The surface our binder covers is a stretch of helix, together with the loops and strand edges beside it, on an SRPBCC domain-containing protein from Streptomyces. It mixes aromatic rings, prolines and acidic side chains, and the binder is a nanobody.

Here is the target: MPEDTLQPHGFTVHRTYPATTQEVFDAFLAVYGPQPEEWVLESQLDLRPGGRWWLRFAPPGVEPFTEDRRLTVVDPPGLLRYTARIDAPGNPAYETDVTLELTATPDGQTRLALTQTGFPDSELARIFEENWPGVLELAAQRLA

And here is the starting nanobody: EVQLVESGGGLVQAGGSLRLSCVASGILVITHTMAWYRQPPGNERDWVATIFLAYKSYADSVKGRFTVSRDNAKNTLYLQMNSLEPEDTATYYCWDKRNNIWGQGTLVTVSS

Computed backbone of the complex, before any changes:
Amino acid sequence: MPEDTLQPHGFTVHRTYPATTQEVFDAFLAVYGPQPEEWVLESQLDLRPGGRWWLRFAPPGVEPFTEDRRLTVVDPPGLLRYTARIDAPGNPAYETDVTLELTATPDGQTRLALTQTGFPDSELARIFEENWPGVLELAAQRLA
Amino acid sequence: EVQLVESGGGLVQAGGSLRLSCVASGILVITHTMAWYRQPPGNERDWVATIFLAYKSYADSVKGRFTVSRDNAKNTLYLQMNSLEPEDTATYYCWDKRNNIWGQGTLVTVSS
Repeated sequence: MPEDTLQPHGFTVHRTYPATTQEVFDAFLAVYGPQPEEWVLESQLDLRPGGRWWLRFAPPGVEPFTEDRRLTVVDPPGLLRYTARIDAPGNPAYETDVTLELTATPDGQTRLALTQTGFPDSELARIFEENWPGVLELAAQRLA
Repeated sequence: EVQLVESGGGLVQAGGSLRLSCVASGILVITHTMAWYRQPPGNERDWVATIFLAYKSYADSVKGRFTVSRDNAKNTLYLQMNSLEPEDTATYYCWDKRNNIWGQGTLVTVSS
């Protein structure tokens, strides 16, 4: 094994929302709708097991890159699972696994847990882990 | 209402370092495209750096010397400026792209 003889890298992030699990599920999908003036140039979603979720991103000052997702589990409102192939300048393309779990709390809120694993190195994992809180806040703003 | 307040400017010798801050209210900087611009004396505002989520970009003239960053708990944007040159002398502004709001600016003077 190369310099990383250990396990593939990954993380779990958590967020609680004052909304139902279905509302949070829908908000998560909507964050990746087309927003060409911000960061999402293209978004094509076939929301079914085996379906494709293809995304083209262009954050300000960054060359466009793609994320090709393949849905492996679609069980709304509580579970979405997909592989995500990232093809971005400066790195060979790589593939990760994403699991989104939504659990209703007794007081009517939703606890979100998002796990992403399979990164080829810890720096790539850290970049995505740092990115998710902002994405999850974008979802929160859609619920307000 | 959205307000941006820069601080940390001052007089510094060439080769020195300085960190600028931009404290935001009325928005969460983590979800906005935020940028640093600078206006040299007698010139137009020039783009310096942009941050959105974890994505960062820099003008060629500052790559390797300047770093944009964010402290989400303090809702504050930073610009770390190293290896300063007299050509970096300018008023530095932070900018919120979504609302098209600028701060008042903070003056950086780099002496020979």

We number sequentially along each chain, without an antibody numbering scheme. Every structure and every shift in binding here is computed, not measured.

At the outset, the binder's CDR1 loop lies along the target helix around P133 to Q141. CDR2 reaches the target's W39, the P59 to G61 loop and N131, while CDR3 meets the acidic region around E37. We compare each variant with the current lead, beginning with this design.

## Position 55

With Y to F at position 55, the binder is predicted to grip the target better. This CDR2 tyrosine touches the target's P59 and F65 and hydrogen-bonds to N131. Phenylalanine gives up that bond, keeps P59 and F65, and adds V62. Those greasy neighbours probably suit a ring without a hydroxyl. This becomes the current lead.

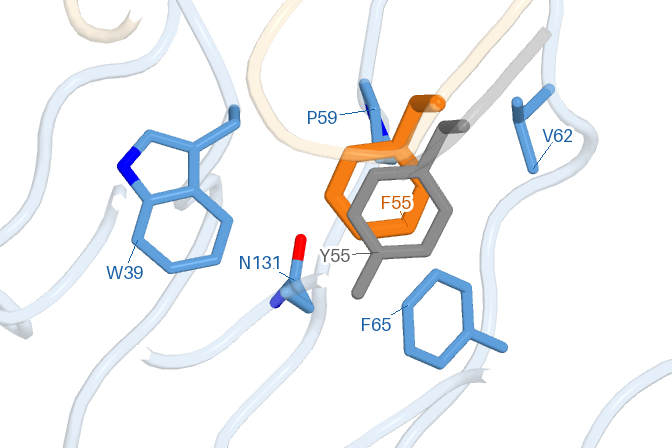
Y to F at position 55, with the old side chain gray, the new one orange, and target residues P59, V62, F65 and N131 blue. Throughout, dashed lines are the polar contacts of just the one model drawn; the text goes by what most predictions agree on, which may be fewer bonds.

## Positions 33, 52 and 98

Carrying T to R at position 33, F to D at 52 and R to Y at 98, the binder is expected to attach far less firmly. In the lead, T33 touches the target's P60, F52 lies against W39 and P60, and R98 forms a salt bridge with E38. The variant cannot be placed reliably. Charges beside nonpolar rings and a lost ion pair are both plausible costs.

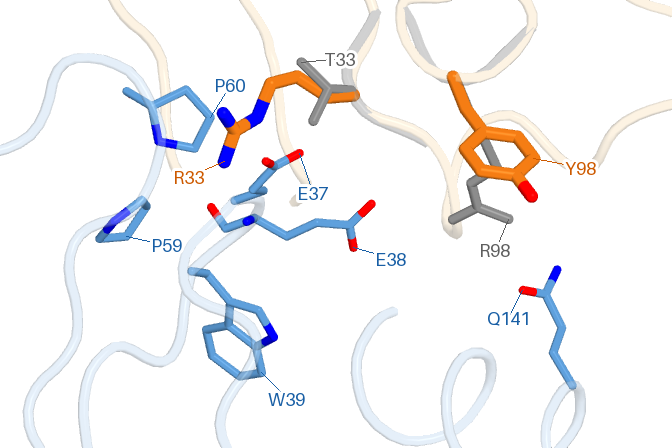
R to Y at 98 and T to R at 33, overlaid on the earlier pose near target E38, W39 and P60.

## Positions 28, 52 and 57

Introduced together, L to F at position 28, F to L at 52 and S to K at 57 severely impair predicted binding. Residue 28 moves from the target's E137 to Q141, while L52 still touches W39 and P60, and K57 still touches G61. Elsewhere, the binder gains hydrogen bonds to E38 but loses contacts with P133, E137 and F65. The fit may be loosening in several places.

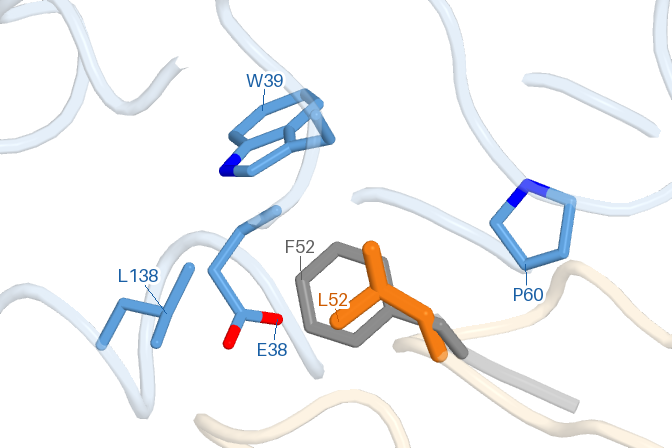
F to L at position 52, beside target W39 and P60.

## Positions 52, 53 and 98

F to G at position 52, L to S at 53 and R to S at 98 give a large loss in predicted affinity. No dependable pose emerges. The original CDR2 pair covers the target's W39, P60, G134 and L138, and R98 pairs with E38. Shrinking all three presumably sacrifices both buried surface and charge attraction.

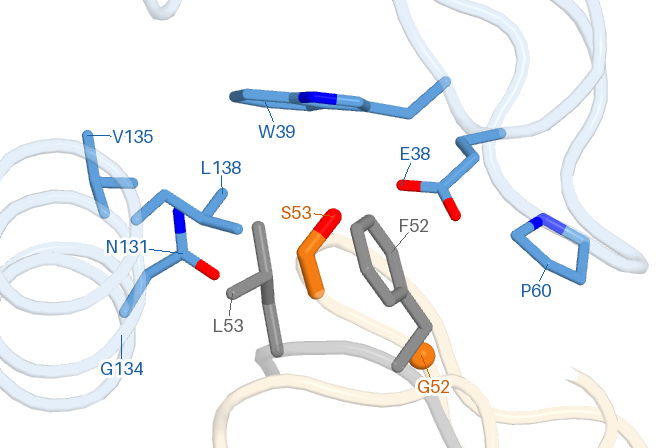
L to S at 53 and F to G at 52, overlaid on the earlier pose near target W39, P60 and L138.

## Position 54

For A to Y at position 54, the computed verdict is weaker binding. This CDR2 alanine nestles against the target's N131 and hydrogen-bonds to it through the backbone. Tyrosine keeps touching N131 and reaches F128, but the bond disappears. A bulky ring may hold the loop away from the helix.

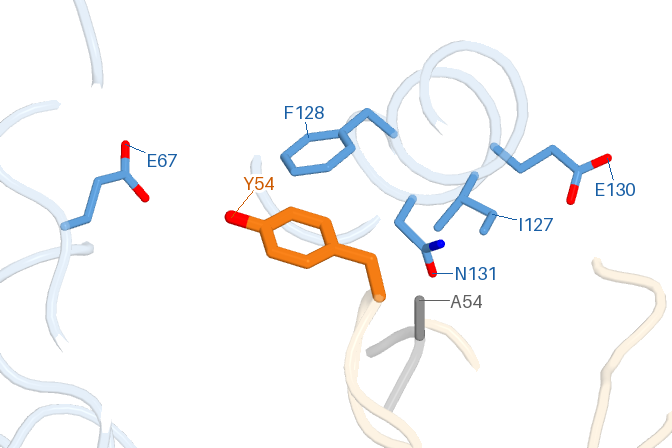
A to Y at position 54, beside target F128 and N131.

## Position 53

With L to F at position 53, the modelled grip improves. Leucine, in CDR2, touches the target's W39, G134 and L138. Phenylalanine keeps these and adds N131 and V135, although binder A54 loses some contact with N131. The broader ring seems to fill the space between W39 and the helix more completely. We carry it forward.

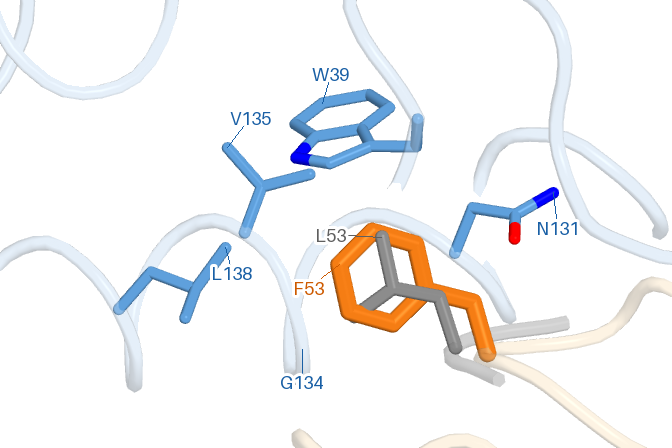
L to F at position 53, among target W39, N131, G134, V135 and L138.

## Positions 28, 31 and 55

Carrying L to S at position 28, T to N at 31 and F to M at 55, the binder is predicted to hold much less firmly. S28 trades the target's E137 for a hydrogen bond to Q141. N31 gives up E137 and Q141, bonding to E38 and touching W39. M55 leaves P59 and V62 and only grazes F65, I127 and N131. The new polar bonds apparently cannot repay the lost packing.

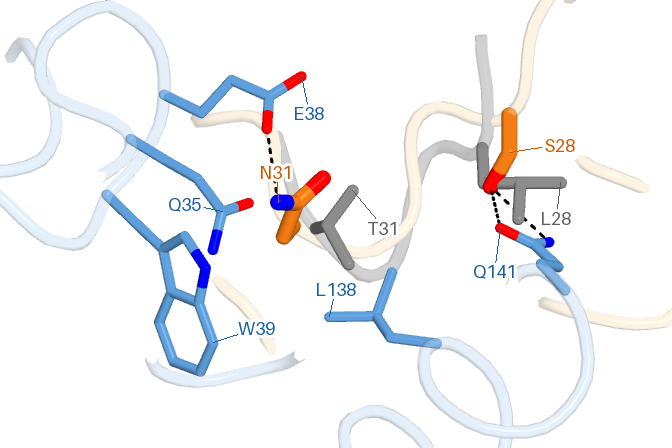
T to N at 31 and L to S at 28, with the old binder overlaid on the new pose near target E38, W39 and Q141.

## Position 57

Introducing S to R at position 57 leaves predicted binding about the same. Both side chains touch the target's G61, and arginine adds a hydrogen bond to its backbone. The binder also gains bonds to E37, but its R98 loses the salt bridge with E38. These effects may cancel, and we keep the current lead.

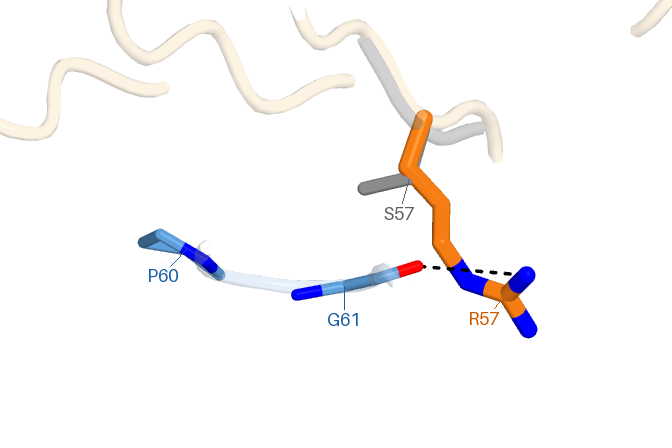
S to R at position 57, beside target P60 and G61.

## Positions 30, 52 and 57

I to D at position 30, F to N at 52 and S to P at 57 bring a steep drop in predicted affinity. The pose is too uncertain to read. In the lead, I30 rests on the target's P133, G134 and E137, so aspartate could face a like charge. Asparagine removes the ring beside W39, and proline might distort CDR2 near G61.

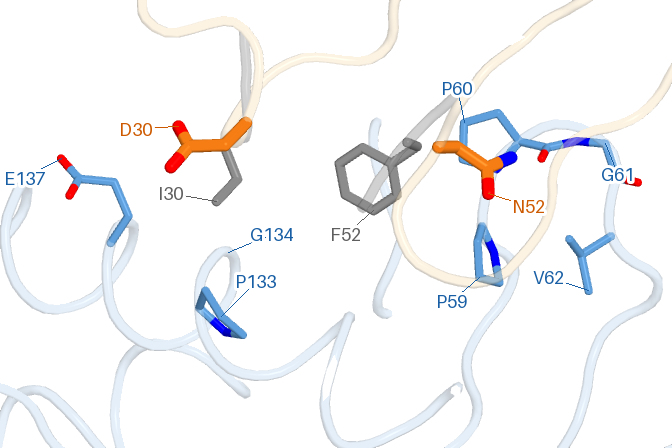
F to N at 52 and I to D at 30, overlaid on the earlier pose near target P60, P133 and E137.

## Positions 29, 57 and 100

For V to L at position 29, S to Y at 57 and N to G at 100, the computed verdict is stronger binding. Residues 29 and 100 make no lasting target contact before or after. Residue 57 leaves the target's G61 for P59 and V62, where a ring can cover nonpolar surface.

The pose shifts, too. The binder's framework W47 now meets P60 and G61 and hydrogen-bonds to the P60 backbone, while binder T31 loses its bond to Q141, F52 leaves P60 and F55 leaves P59. We cannot credit any single change, and all three enter the current lead.

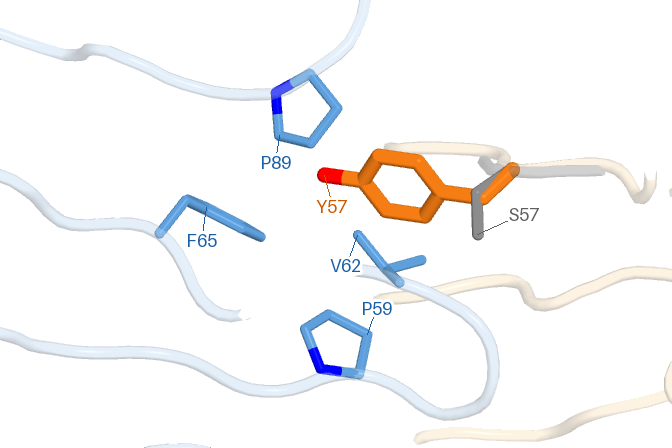
S to Y at position 57, with the old binder overlaid on the new pose near target P59 and V62.

## Positions 30, 31 and 55

With I to V at position 30, T to R at 31 and F to K at 55, the predicted grip is far worse. No trustworthy arrangement is found. In the lead, I30 and T31 line the target helix from P133 to L138, and F55 now sits against I127, F128 and N131. Long, charged side chains may fit poorly on these partly greasy surfaces.

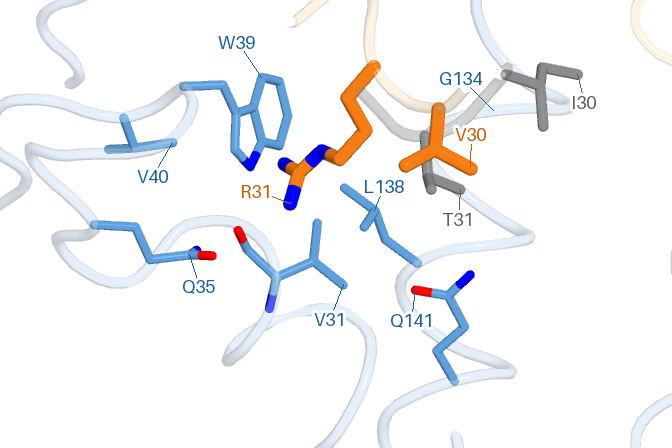
T to R at 31 and I to V at 30, overlaid on the earlier pose near target W39, G134 and L138.

## Positions 28, 31 and 54

Carrying L to R at position 28, T to L at 31 and A to M at 54, the binder is expected to attach much more weakly. R28 merely brushes the target's E137, despite their opposite charges. L31 gives up E137 for G134 and V135. M54 keeps I127 but loses E130, N131 and the backbone hydrogen bond. That echoes tyrosine here, again suggesting limited room.

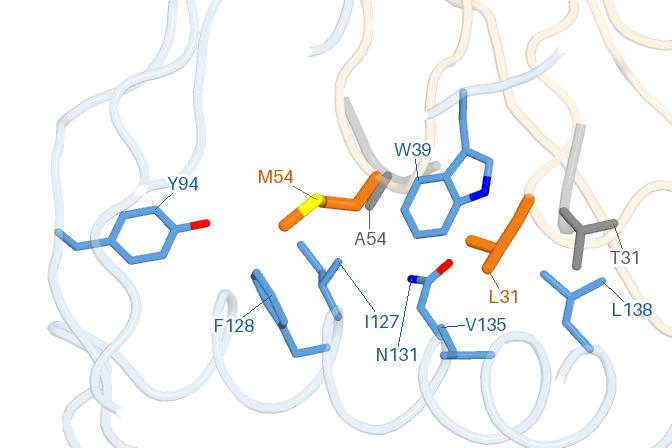
T to L at 31 and A to M at 54, with the old binder overlaid on the new pose near target I127, N131 and L138.

## Positions 50, 52 and 98

Introducing T to F at position 50, F to E at 52 and R to Y at 98 badly impairs modelled binding. We get no credible pose. In the lead, T50 hydrogen-bonds to the target's P60 backbone, F52 sits among target W39, F57, P59 and F65, and R98 pairs with E38. Phenylalanine cannot supply that side-chain bond, glutamate likely suits the aromatic pocket poorly, and tyrosine lacks the charge.

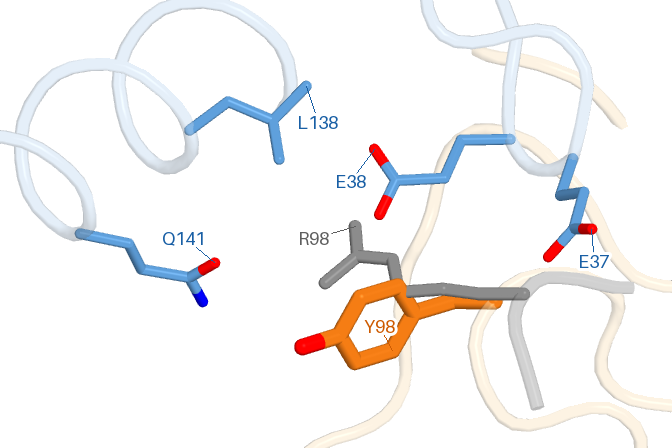
R to Y at position 98, overlaid on the earlier pose near target E37 and E38.

## Positions 28, 30 and 98

L to N at position 28, I to N at 30 and R to I at 98 yield a loss in predicted affinity. N28 drifts off the target's E137, and N30 leaves P133 and only skims G134 and E137. I98 cannot form the salt bridge with E38. Thinner helix coverage and the missing charge could both contribute.

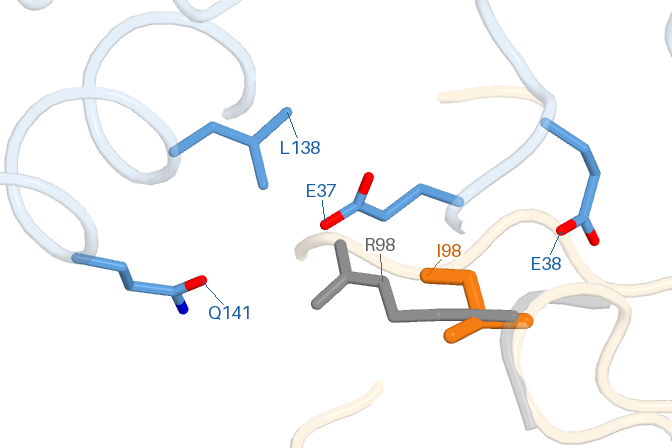
R to I at position 98, beside target E37 and E38.

## Position 53 again

For F to Y at position 53, the computed verdict is much weaker binding. The ring keeps the target's W39, N131 and V135, but exchanges G134 and L138 for F128. Next door, binder A54 loses I127, E130 and its backbone bond to N131. The pocket probably accommodates a hydroxyl poorly, so one added oxygen unsettles the loop.

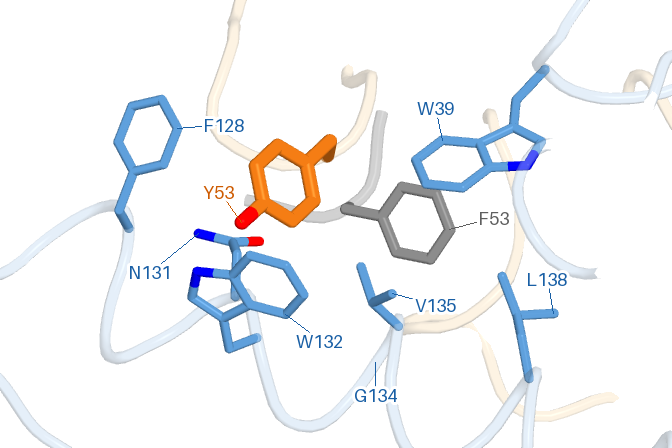
F to Y at position 53, among target W39, F128, N131 and V135.

## Positions 56, 57 and 97

With K to I at position 56, Y to F at 57 and K to R at 97, the binder is predicted to grip better. Residue 56 has no persistent target contact either way. The binder's F57 keeps the target's P59 and V62 and adds F65, A88 and P89, perhaps settling deeper without its hydroxyl. In CDR3, residue 97 stays on P60 but exchanges backbone bonds to target P36, E37 and E38 for one to A58. Binder F53 also moves from G134 and L138 toward F128. The changes share the credit, and this becomes the current lead.

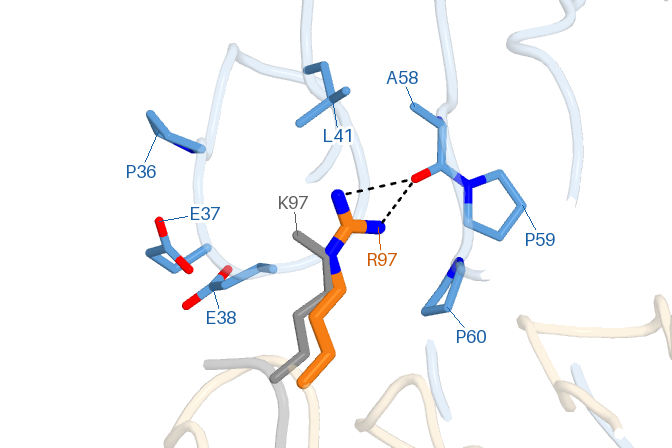
K to R at position 97, near target P36, E37, E38, A58 and P60.

## Positions 33, 53 and 57

Carrying T to V at position 33, F to L at 53 and F to S at 57, the binder is expected to hold far less firmly. V33 still touches the target's P60, but L53 loses F128 and W132. S57 abandons its nonpolar patch for a backbone bond to G61, and binder W47 lets go of P60 and V62. Removing both rings likely undoes much of the packing.

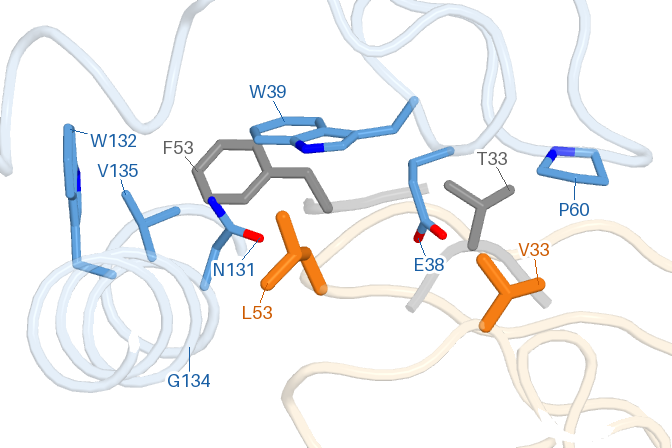
F to L at 53 and T to V at 33, near target W39, P60 and W132.

## Positions 30, 52 and 53

Introduced together, I to T at position 30, F to Y at 52 and F to I at 53 sharply reduce predicted binding. T30 leaves the target's P133 and meets the helix only faintly. Y52 gains a hydrogen bond to the W39 backbone but loses F65. I53 keeps only W39, probably because a short, branched side chain cannot reach across to the helix.

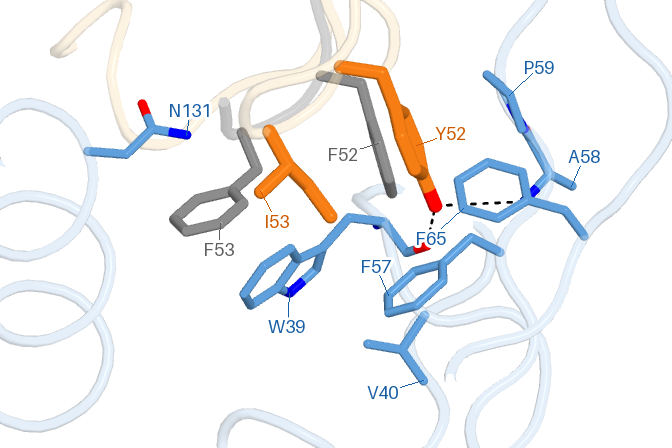
F to Y at 52 and F to I at 53, near target W39, F57, P59 and F65.

## What this target wants

The best design is the variant that changes positions 56, 57 and 97, and it is predicted to bind far better than the start, with a confidently modelled interface. Altogether it carries L29, F53, F55, I56, F57, R97 and G100.

Its sequence is: EVQLVESGGGLVQAGGSLRLSCVASGILLITHTMAWYRQPPGNERDWVATIFFAFIFYADSVKGRFTVSRDNAKNTLYLQMNSLEPEDTATYYCWDRRNGIWGQGTLVTVSS

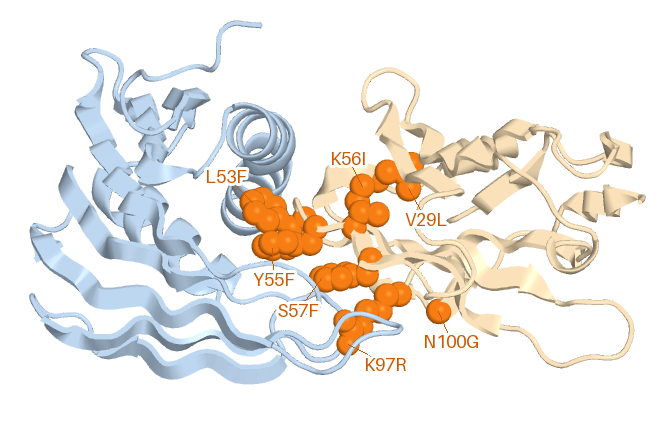
The final complex, with the target pale blue, the binder pale orange, and side chains that differ from the start as orange spheres.

Above all, the predictions favor phenylalanines in CDR2. Binder F52 sits among target W39, F57, P59 and F65, and F53 bridges W39 and the helix. Binder F55 ends up against target I86, A88 and F128, while binder F57 covers the patch around V62 and P89. Single changes support phenylalanine at 53 and 55, whereas the evidence at 52 and 57 comes from combinations.

Around that core, they favor a small residue at binder position 54, and L28, I30 and T31 along the target helix. Binder T33, W47, T50, W95 and R97 surround the target's P60, with hydrogen bonds to that loop's backbone, and a positive charge at 98 pairs with target E38.

They weigh against a hydroxyl on the ring at 53 or 55, bulk at 54, replacing F52, and trading nonpolar packing for polar or charged groups. On this surface, an extra hydrogen bond alone is no reason to expect tighter binding.